# A nanobody against a TIGR02530 family flagellar protein

Target, a TIGR02530 family flagellar biosynthesis protein from Sporolactobacillaceae (possibly one domain of it): MFAQALAAQAGTPLKISKHAQARIAERDIEIKPEQWRAIYEKLNEAKAMGIREPLVLTKDKAIVVSAKNDTVITVMNRSEAKTHIFSNIDGAILLDD

Starting nanobody (VHH): QVQLQESGGGVVGPGGSLRLACAFSGRTEGIIAIAWFRQTPGEERDFVAAIYWDDGFTSYGDFVEGRFTITRDNAKNTVNLQMNFLKPEDTADYYCAAFARRSDDIASFYWGQGTQVTVSS

The predicted pose of the binder on its target:
């Protein structure tokens, strides 16, 4: 099931950019509806703190999200995120799963 | 809240060296990483270097090209940036930042006030 469909199934208005959809498909990444829901809920908390482009960190993945546009911009492996976290983000959402 | 204070900035000739220090205090339990950024007037802040608290992993901006080294000194509660082979384009305000938890699930940056580095003949 495509990532956009799973985000919609979770009842969130999250959009998945064309680039992020390609990355998810290319790497056979699965993000389940409950994970999409958790991302959206925490994105709202991050917005309240003034965070505009949080990095969502799961156990094995990192997901860049635009809080302004409610859009997933890109996805990467957790290890890659350690070098990326300081480039263009202003906060993080820490999810264990 | 974590509090940060930079020091060690100054004026140096091309090819010279400086050592910046970031002293941190206050609520330090939530620190994930300490980083250095730099900014010239009218430009966005550039990432310089970071060190992660739990495993000591370090990361550097591409423009560093092996010239800078970030280290943590636990005895002094500082994170230091050794800058070697300085170039005029390294002239900037250098900011220390802590990437630290604000809540159980959300982290963001706490910023120092900056220290000026000027590389000129």
């Amino acid at each position: 099931m495509f990532a956009q469909a799973l985000a919609a199934q979770a009842g969130t208005p999250l959009k998945i950019s064309k680039h992020a959809q390609a990355r998810i498909a290319e790497r056979d990444i699965e993000i389940k509806p409950e994970q999409w829901r958790a991302i959206y809920e925490k994105l709202n908390e991050a917005k309240a703190m003034g965070i505009r482009e949080p990095l969502v960190l799961t156990k094995d993945k990192a997901i860049v999200v635009s809080a302004k546009n409610d859009t997933v911009i890109t996805v990467m492996n957790r290890s890659e995120a350690k070098t990326h976290i300081f480039s263009n983000i202003d906060g993080a959402i820490l999810l264990d799963d | 809240q974590v509090q940060l204070q930079e020091s060690g900035g100054g004026v140096v000739g091309p090819g010279g060296s400086l050592r910046l220090a970031c002293a941190f205090s206050g609520r330090t339990e939530g620190i994930i990483a300490i980083a250095w950024f730099r900014q010239t007037p009218g430009e966005e802040r550039d990432f310089v270097a970071a060190i992660y608290w739990d495993d000591g992993f370090t990361s550097y901006g591409d423009f560093v090209e092996g010239r800078f080294t970030i280290t943590r000194d636990n005895a002094k509660n500082t994170v230091n940036l050794q800058m070697n082979f300085l170039k005029p384009e390294d002239t900037a305000d250098y900011y220390c930042a802590a990437f630290a938890r604000r809540s159980d699930d959300i982290a963001s940056f706490y910023w120092g006030q900056g220290t000026q580095v000027t590389v000129s003949s």

The site on the target spans helical residues Lys42, Glu45, Ala46 and Met49, loop residue Ile51, a second helical patch from Ala81 to Phe86, and a loop leading into the Gly91–Leu94 strand. Numbering is sequential along each chain and follows no antibody scheme.

All structures and effects on binding described here come from computation, not experiment. Each variant edits the nanobody and is compared with the template, the best design so far.

## Contacts across the three CDRs

The CDR2 edit p.Tyr52Ser sharply decreases predicted affinity. Tyr52 packs against target Lys82 and Phe86 and hydrogen-bonds to the Lys82 backbone. Serine yields no reliable model of the complex, probably because it is too short to do either job.

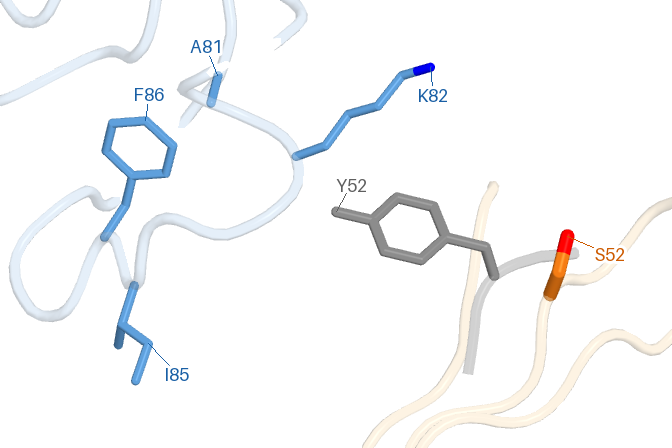
Edit p.Tyr52Ser near target Lys82 and Phe86, with the old side chain gray, the new one orange and target residues blue. The close-ups each come from a single predicted structure, whose polar contacts are dashed; only those that persist from model to model count as bonds in the text.

With p.Ile32Leu in CDR1, predicted affinity is essentially unchanged. Both isomers only graze target Leu94, and a new contact between nanobody Tyr52 and target Ile85 brings no evident benefit. The starting design remains the template.

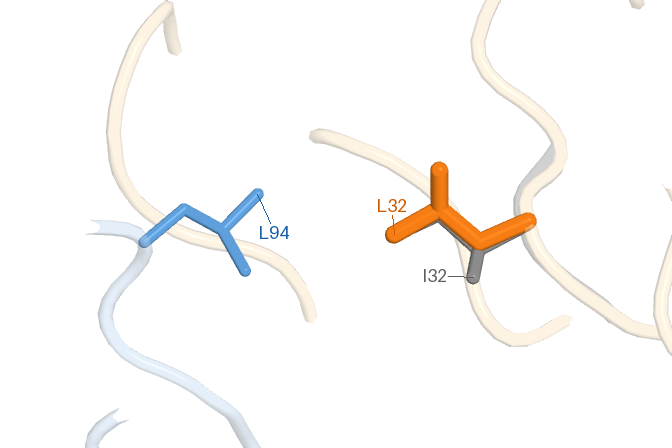
Edit p.Ile32Leu beside target Leu94.

The pair p.Asp55Tyr + p.Arg101Tyr ranks far lower. In the template, CDR2 Asp55 forms a salt bridge with target Lys82, and CDR3 Arg101 lies against target Leu94. Rings replace both charged side chains and the binding mode becomes uncertain, but the two effects cannot be separated.

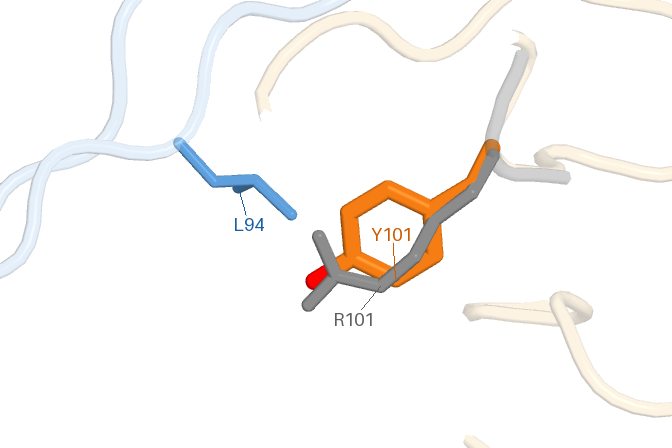
Edit p.Arg101Tyr beside target Leu94.

In CDR3, p.Asp105Ser ranks about level with the template and is not kept. Serine trades the salt bridge to target Lys42 for a hydrogen bond, retaining the packing there and the backbone hydrogen bond to target Leu94. Nanobody Ile106 also picks up target Ile93. A charge at 105 appears dispensable.

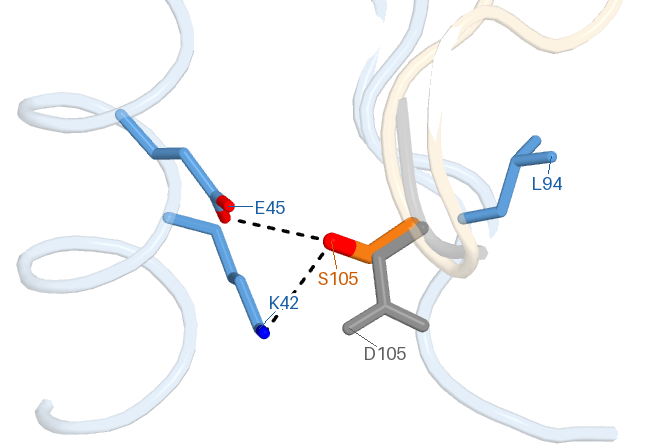
Edit p.Asp105Ser with target Lys42, Glu45 and Leu94.

## CDR2 and the target's Lys82 helix

The p.Ser59Pro variant is predicted to bind more tightly and becomes the template. Ser59 hardly reaches target Thr83, whereas proline packs against it as nanobody Phe57 gives up that contact. The ring may suit threonine's methyl group, and may also stiffen this end of CDR2.

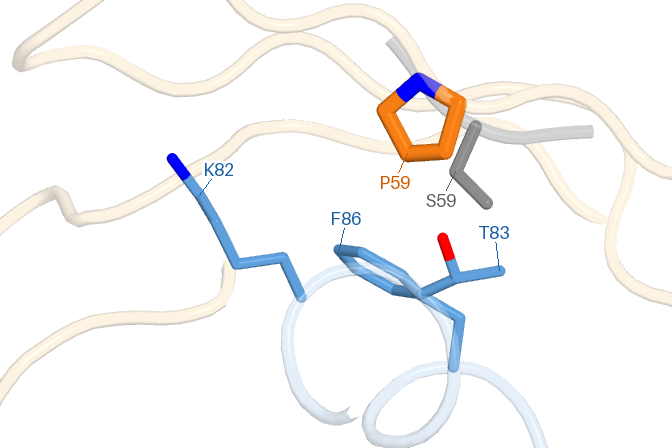
Edit p.Ser59Pro with target Lys82, Thr83 and Phe86.

Combining p.Phe57Gln + p.Ile106Met is expected to reduce affinity greatly. Glutamine keeps little of the ring's packing on target Lys82. In CDR3, Met106 retains target Ala46 and Met49 but exchanges Glu45 for Ile93, while nanobody Pro59 loses target Thr83. A new salt bridge from nanobody Asp54 to target Lys82 and packing of nanobody Phe109 on target Ile85 do not compensate. Either edit could be responsible.

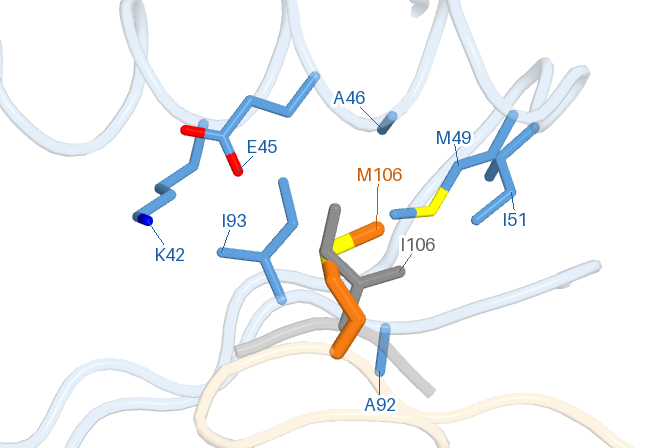
Edit p.Ile106Met among target Glu45, Ala46, Met49 and Ile93.

Predicted affinity decreases steeply with p.Tyr52Asp, and no dependable pose emerges. Aspartate could in principle pair with target Lys82, but it likely cannot replace the ring's packing on that lysine and on target Phe86.

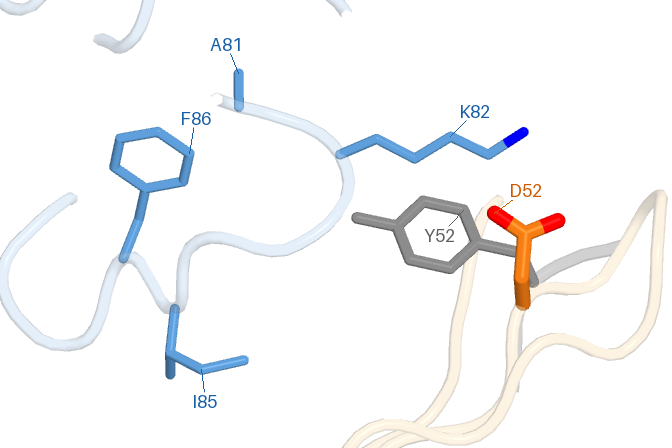
Edit p.Tyr52Asp near target Lys82, Ile85 and Phe86.

The variant p.Tyr52Arg + p.Ser103Thr ranks much lower, with no trustworthy placement on the target. CDR3 Ser103 only brushes target Met49, so suspicion falls on arginine, which removes the ring and brings positive charge toward target Lys82. This pair alone cannot establish that.

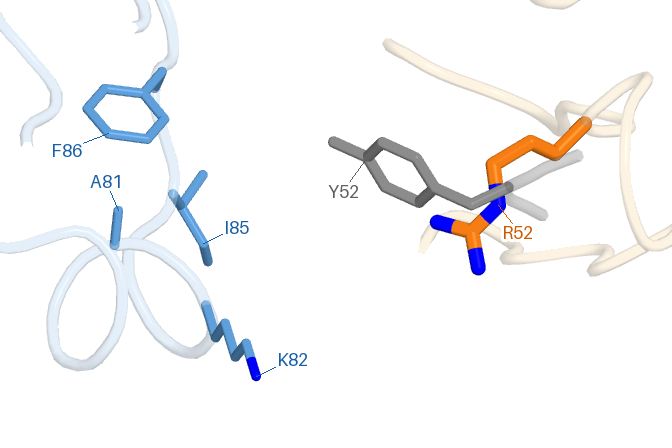
Edit p.Tyr52Arg near target Lys82, Ile85 and Phe86.

For p.Tyr52Arg + p.Asp105Thr, binding is predicted to be far weaker, and the pose is unresolved. The edits remove both the tyrosine and the salt bridge to target Lys42. Serine was tolerated at 105, which points toward Arg52, although branched threonine is not tested alone.

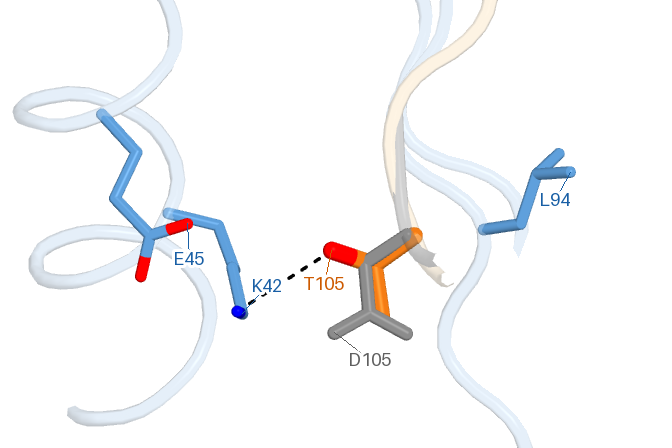
Edit p.Asp105Thr with target Lys42, Glu45 and Leu94.

Together, p.Tyr52Glu + p.Ile106Arg are predicted to diminish binding severely. No convincing complex results. Glutamate lacks the aromatic face of Tyr52, and arginine puts a charge where Ile106 meets the nonpolar target residues Ala46 and Met49 as well as Glu45. Each is a plausible cause.

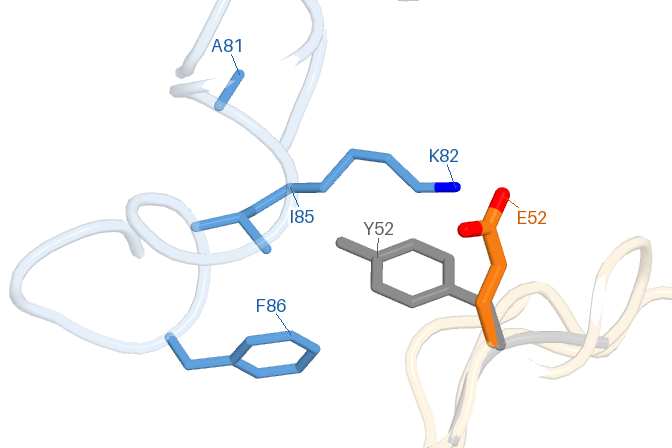
Edit p.Tyr52Glu, laid onto the template's pose, near target Lys82 and Phe86.

## Around target Met49 and Lys82

The CDR3 edit p.Ser108Tyr ranks far below the template. The small serine sits against target Ile51, and with tyrosine the complex cannot be modelled with confidence. There may be no room for a ring.

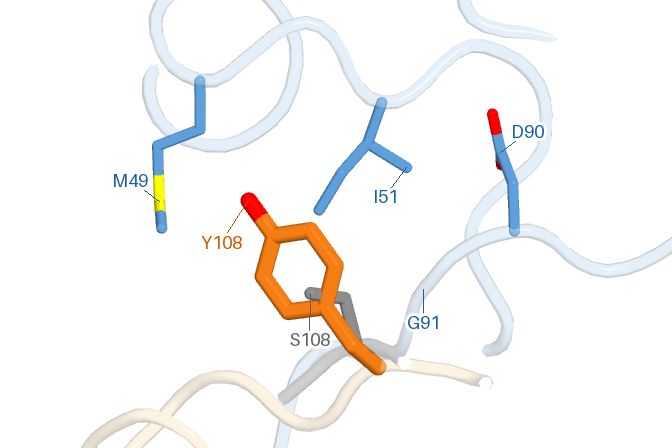
Edit p.Ser108Tyr among target Met49, Ile51, Asp90 and Gly91.

A large decrease in predicted affinity follows p.Asp55Leu + p.Arg102Gly, leaving the binding mode undefined. Leucine cannot form the salt bridge to target Lys82, while glycine removes the CDR3 side chain lying on target Met49 and may loosen the loop. Their shares of the loss are unknown.

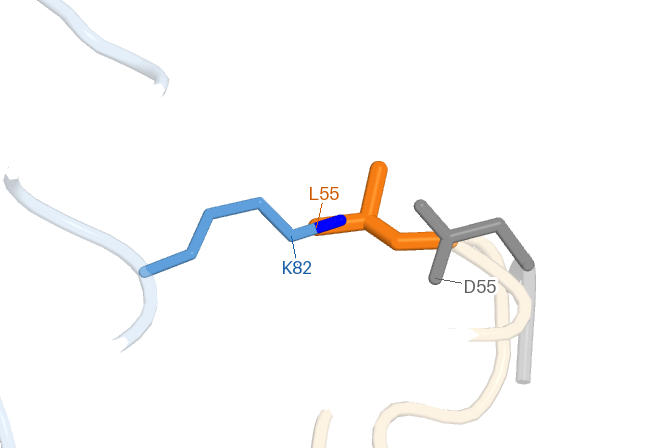
Edit p.Asp55Leu, laid onto the template's pose, beside target Lys82.

On its own, p.Ser103Thr is expected to enhance affinity, and it joins Pro59 in the template. Threonine, like serine, makes only glancing contact with target Met49, so the contacts do not explain the gain. The result strengthens the case against Arg52 in their earlier pairing.

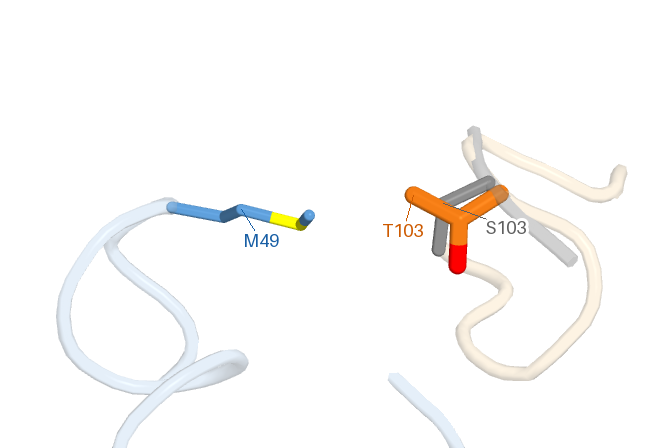
Edit p.Ser103Thr beside target Met49.

With p.Tyr52Thr, the nanobody is predicted to bind much more weakly and has no reliable pose. Threonine has a hydroxyl, but probably neither the reach to bond with the target Lys82 backbone nor the surface to cover target Phe86.

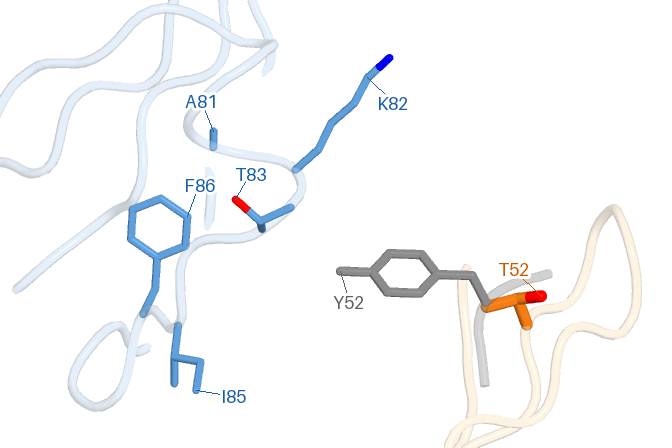
Edit p.Tyr52Thr near target Lys82, Thr83, Ile85 and Phe86.

## The target strand and its surroundings

The edit p.Ile32Tyr is predicted to diminish binding greatly, and the pose becomes uncertain. Losing the faint contact with target Leu94 hardly explains this. Since leucine was tolerated, the bulkier ring may disturb the nanobody's own loop packing.

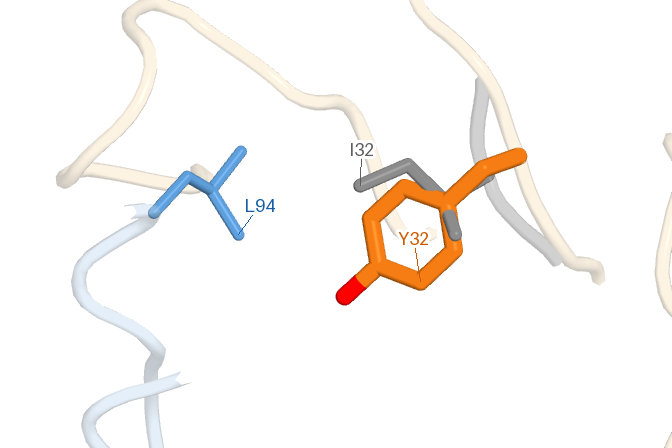
Edit p.Ile32Tyr, laid onto the template's pose, near target Leu94.

Predicted affinity also decreases sharply with p.Arg101His, which gives no credible complex. Arginine's long, flexible chain can lie along target Leu94, and a shorter, rigid ring may be unable to follow it. The earlier Tyr101 variant is consistent with this reading.

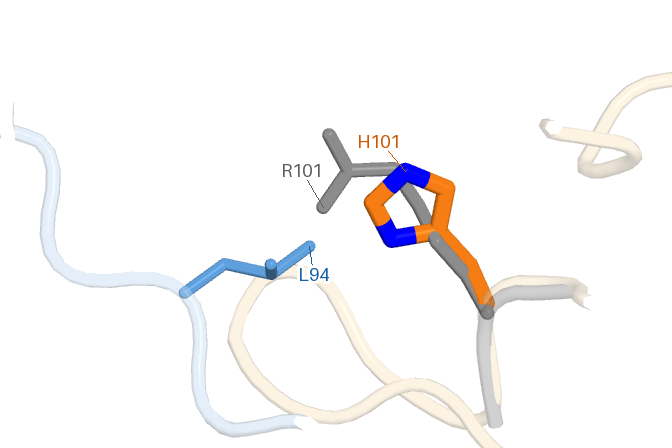
Edit p.Arg101His beside target Leu94.

The p.Asp55Asn variant ranks much lower and lacks a well-defined pose. Asparagine keeps roughly the shape of aspartate but cannot form a salt bridge with target Lys82. The charge therefore seems important, which also fits the tyrosine and leucine variants here.

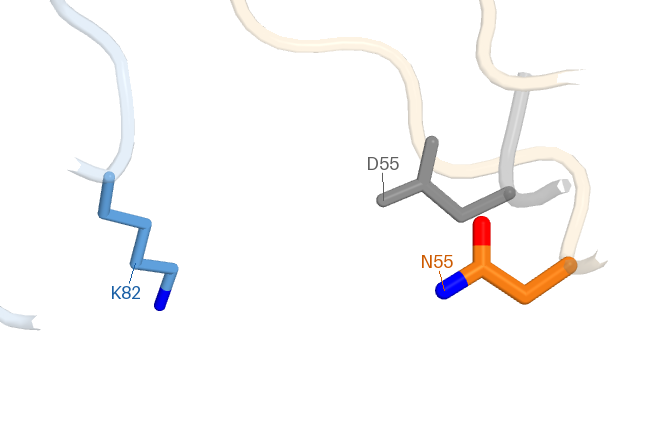
Edit p.Asp55Asn beside target Lys82.

In CDR3, p.Ala107Val is expected to reduce affinity markedly. Ala107 makes a backbone-to-backbone hydrogen bond with target Ala92, while valine leaves the complex unresolved. Its branched side chain may prevent the close approach that this pairing needs.

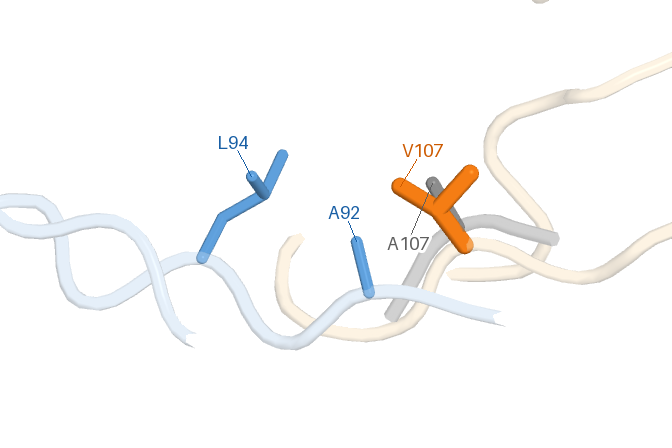
Edit p.Ala107Val with target Ala92 and Leu94.

The CDR3 pair p.Phe99Leu + p.Asp105Ser is predicted to boost binding and becomes the template. Leu99 keeps target Ile85 but drops phenylalanine's contacts with target Gly91 and Ala92. Ser105 again hydrogen-bonds to target Lys42 and keeps its backbone bond to target Leu94, while nanobody Ile106 loses target Glu45. Ser105 alone made little difference on an earlier template, so a smaller residue at 99 may ease the fit, but that edit is never isolated.

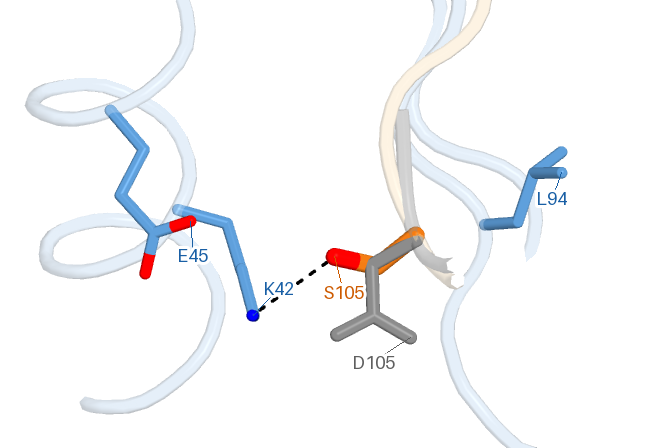
Edit p.Asp105Ser with target Lys42, Glu45 and Leu94.

## The whole interface

The best design carries p.Ser59Pro + p.Phe99Leu + p.Ser103Thr + p.Asp105Ser. It ranks far higher than the starting nanobody, and its interface is predicted with confidence.

Final sequence: QVQLQESGGGVVGPGGSLRLACAFSGRTEGIIAIAWFRQTPGEERDFVAAIYWDDGFTPYGDFVEGRFTITRDNAKNTVNLQMNFLKPEDTADYYCAALARRTDSIASFYWGQGTQVTVSS

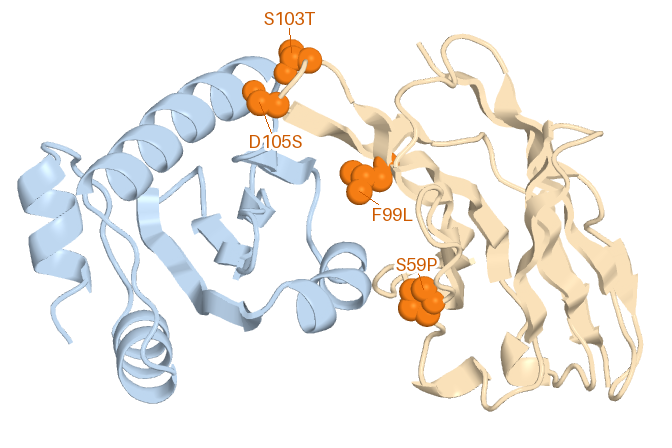
The final complex, with the target pale blue, the nanobody pale orange and side chains that differ from the start as orange spheres.

The predictions favor a binder that surrounds target Phe86 with nonpolar and aromatic side chains, here Ala35, Phe37, Phe47, Ala50, Tyr52 and Phe109. Of these, only Tyr52 is varied, and every replacement ranks far lower, though no other aromatic is tried. Target Lys82 appears to want that tyrosine together with a negative charge at nanobody position 55. Phe57 adds packing on the same lysine, and proline is preferred at 59, against target Thr83.

In CDR3, the models favor backbone pairing of positions 105 and 107 with target Leu94 and Ala92, and small side chains at 107 and 108. Arg101 covers target Leu94, Ile106 meets target Ala46 and Met49, and Arg102 packs on that methionine and hydrogen-bonds to its backbone. Threonine is preferred at 103, and leucine at 99 does well alongside serine at 105, where a neutral hydrogen bond to target Lys42 seems sufficient.

The predictions argue against removing the ring at 52 or the charge at 55, placing histidine at 101, and adding bulk at 32, 107 or 108.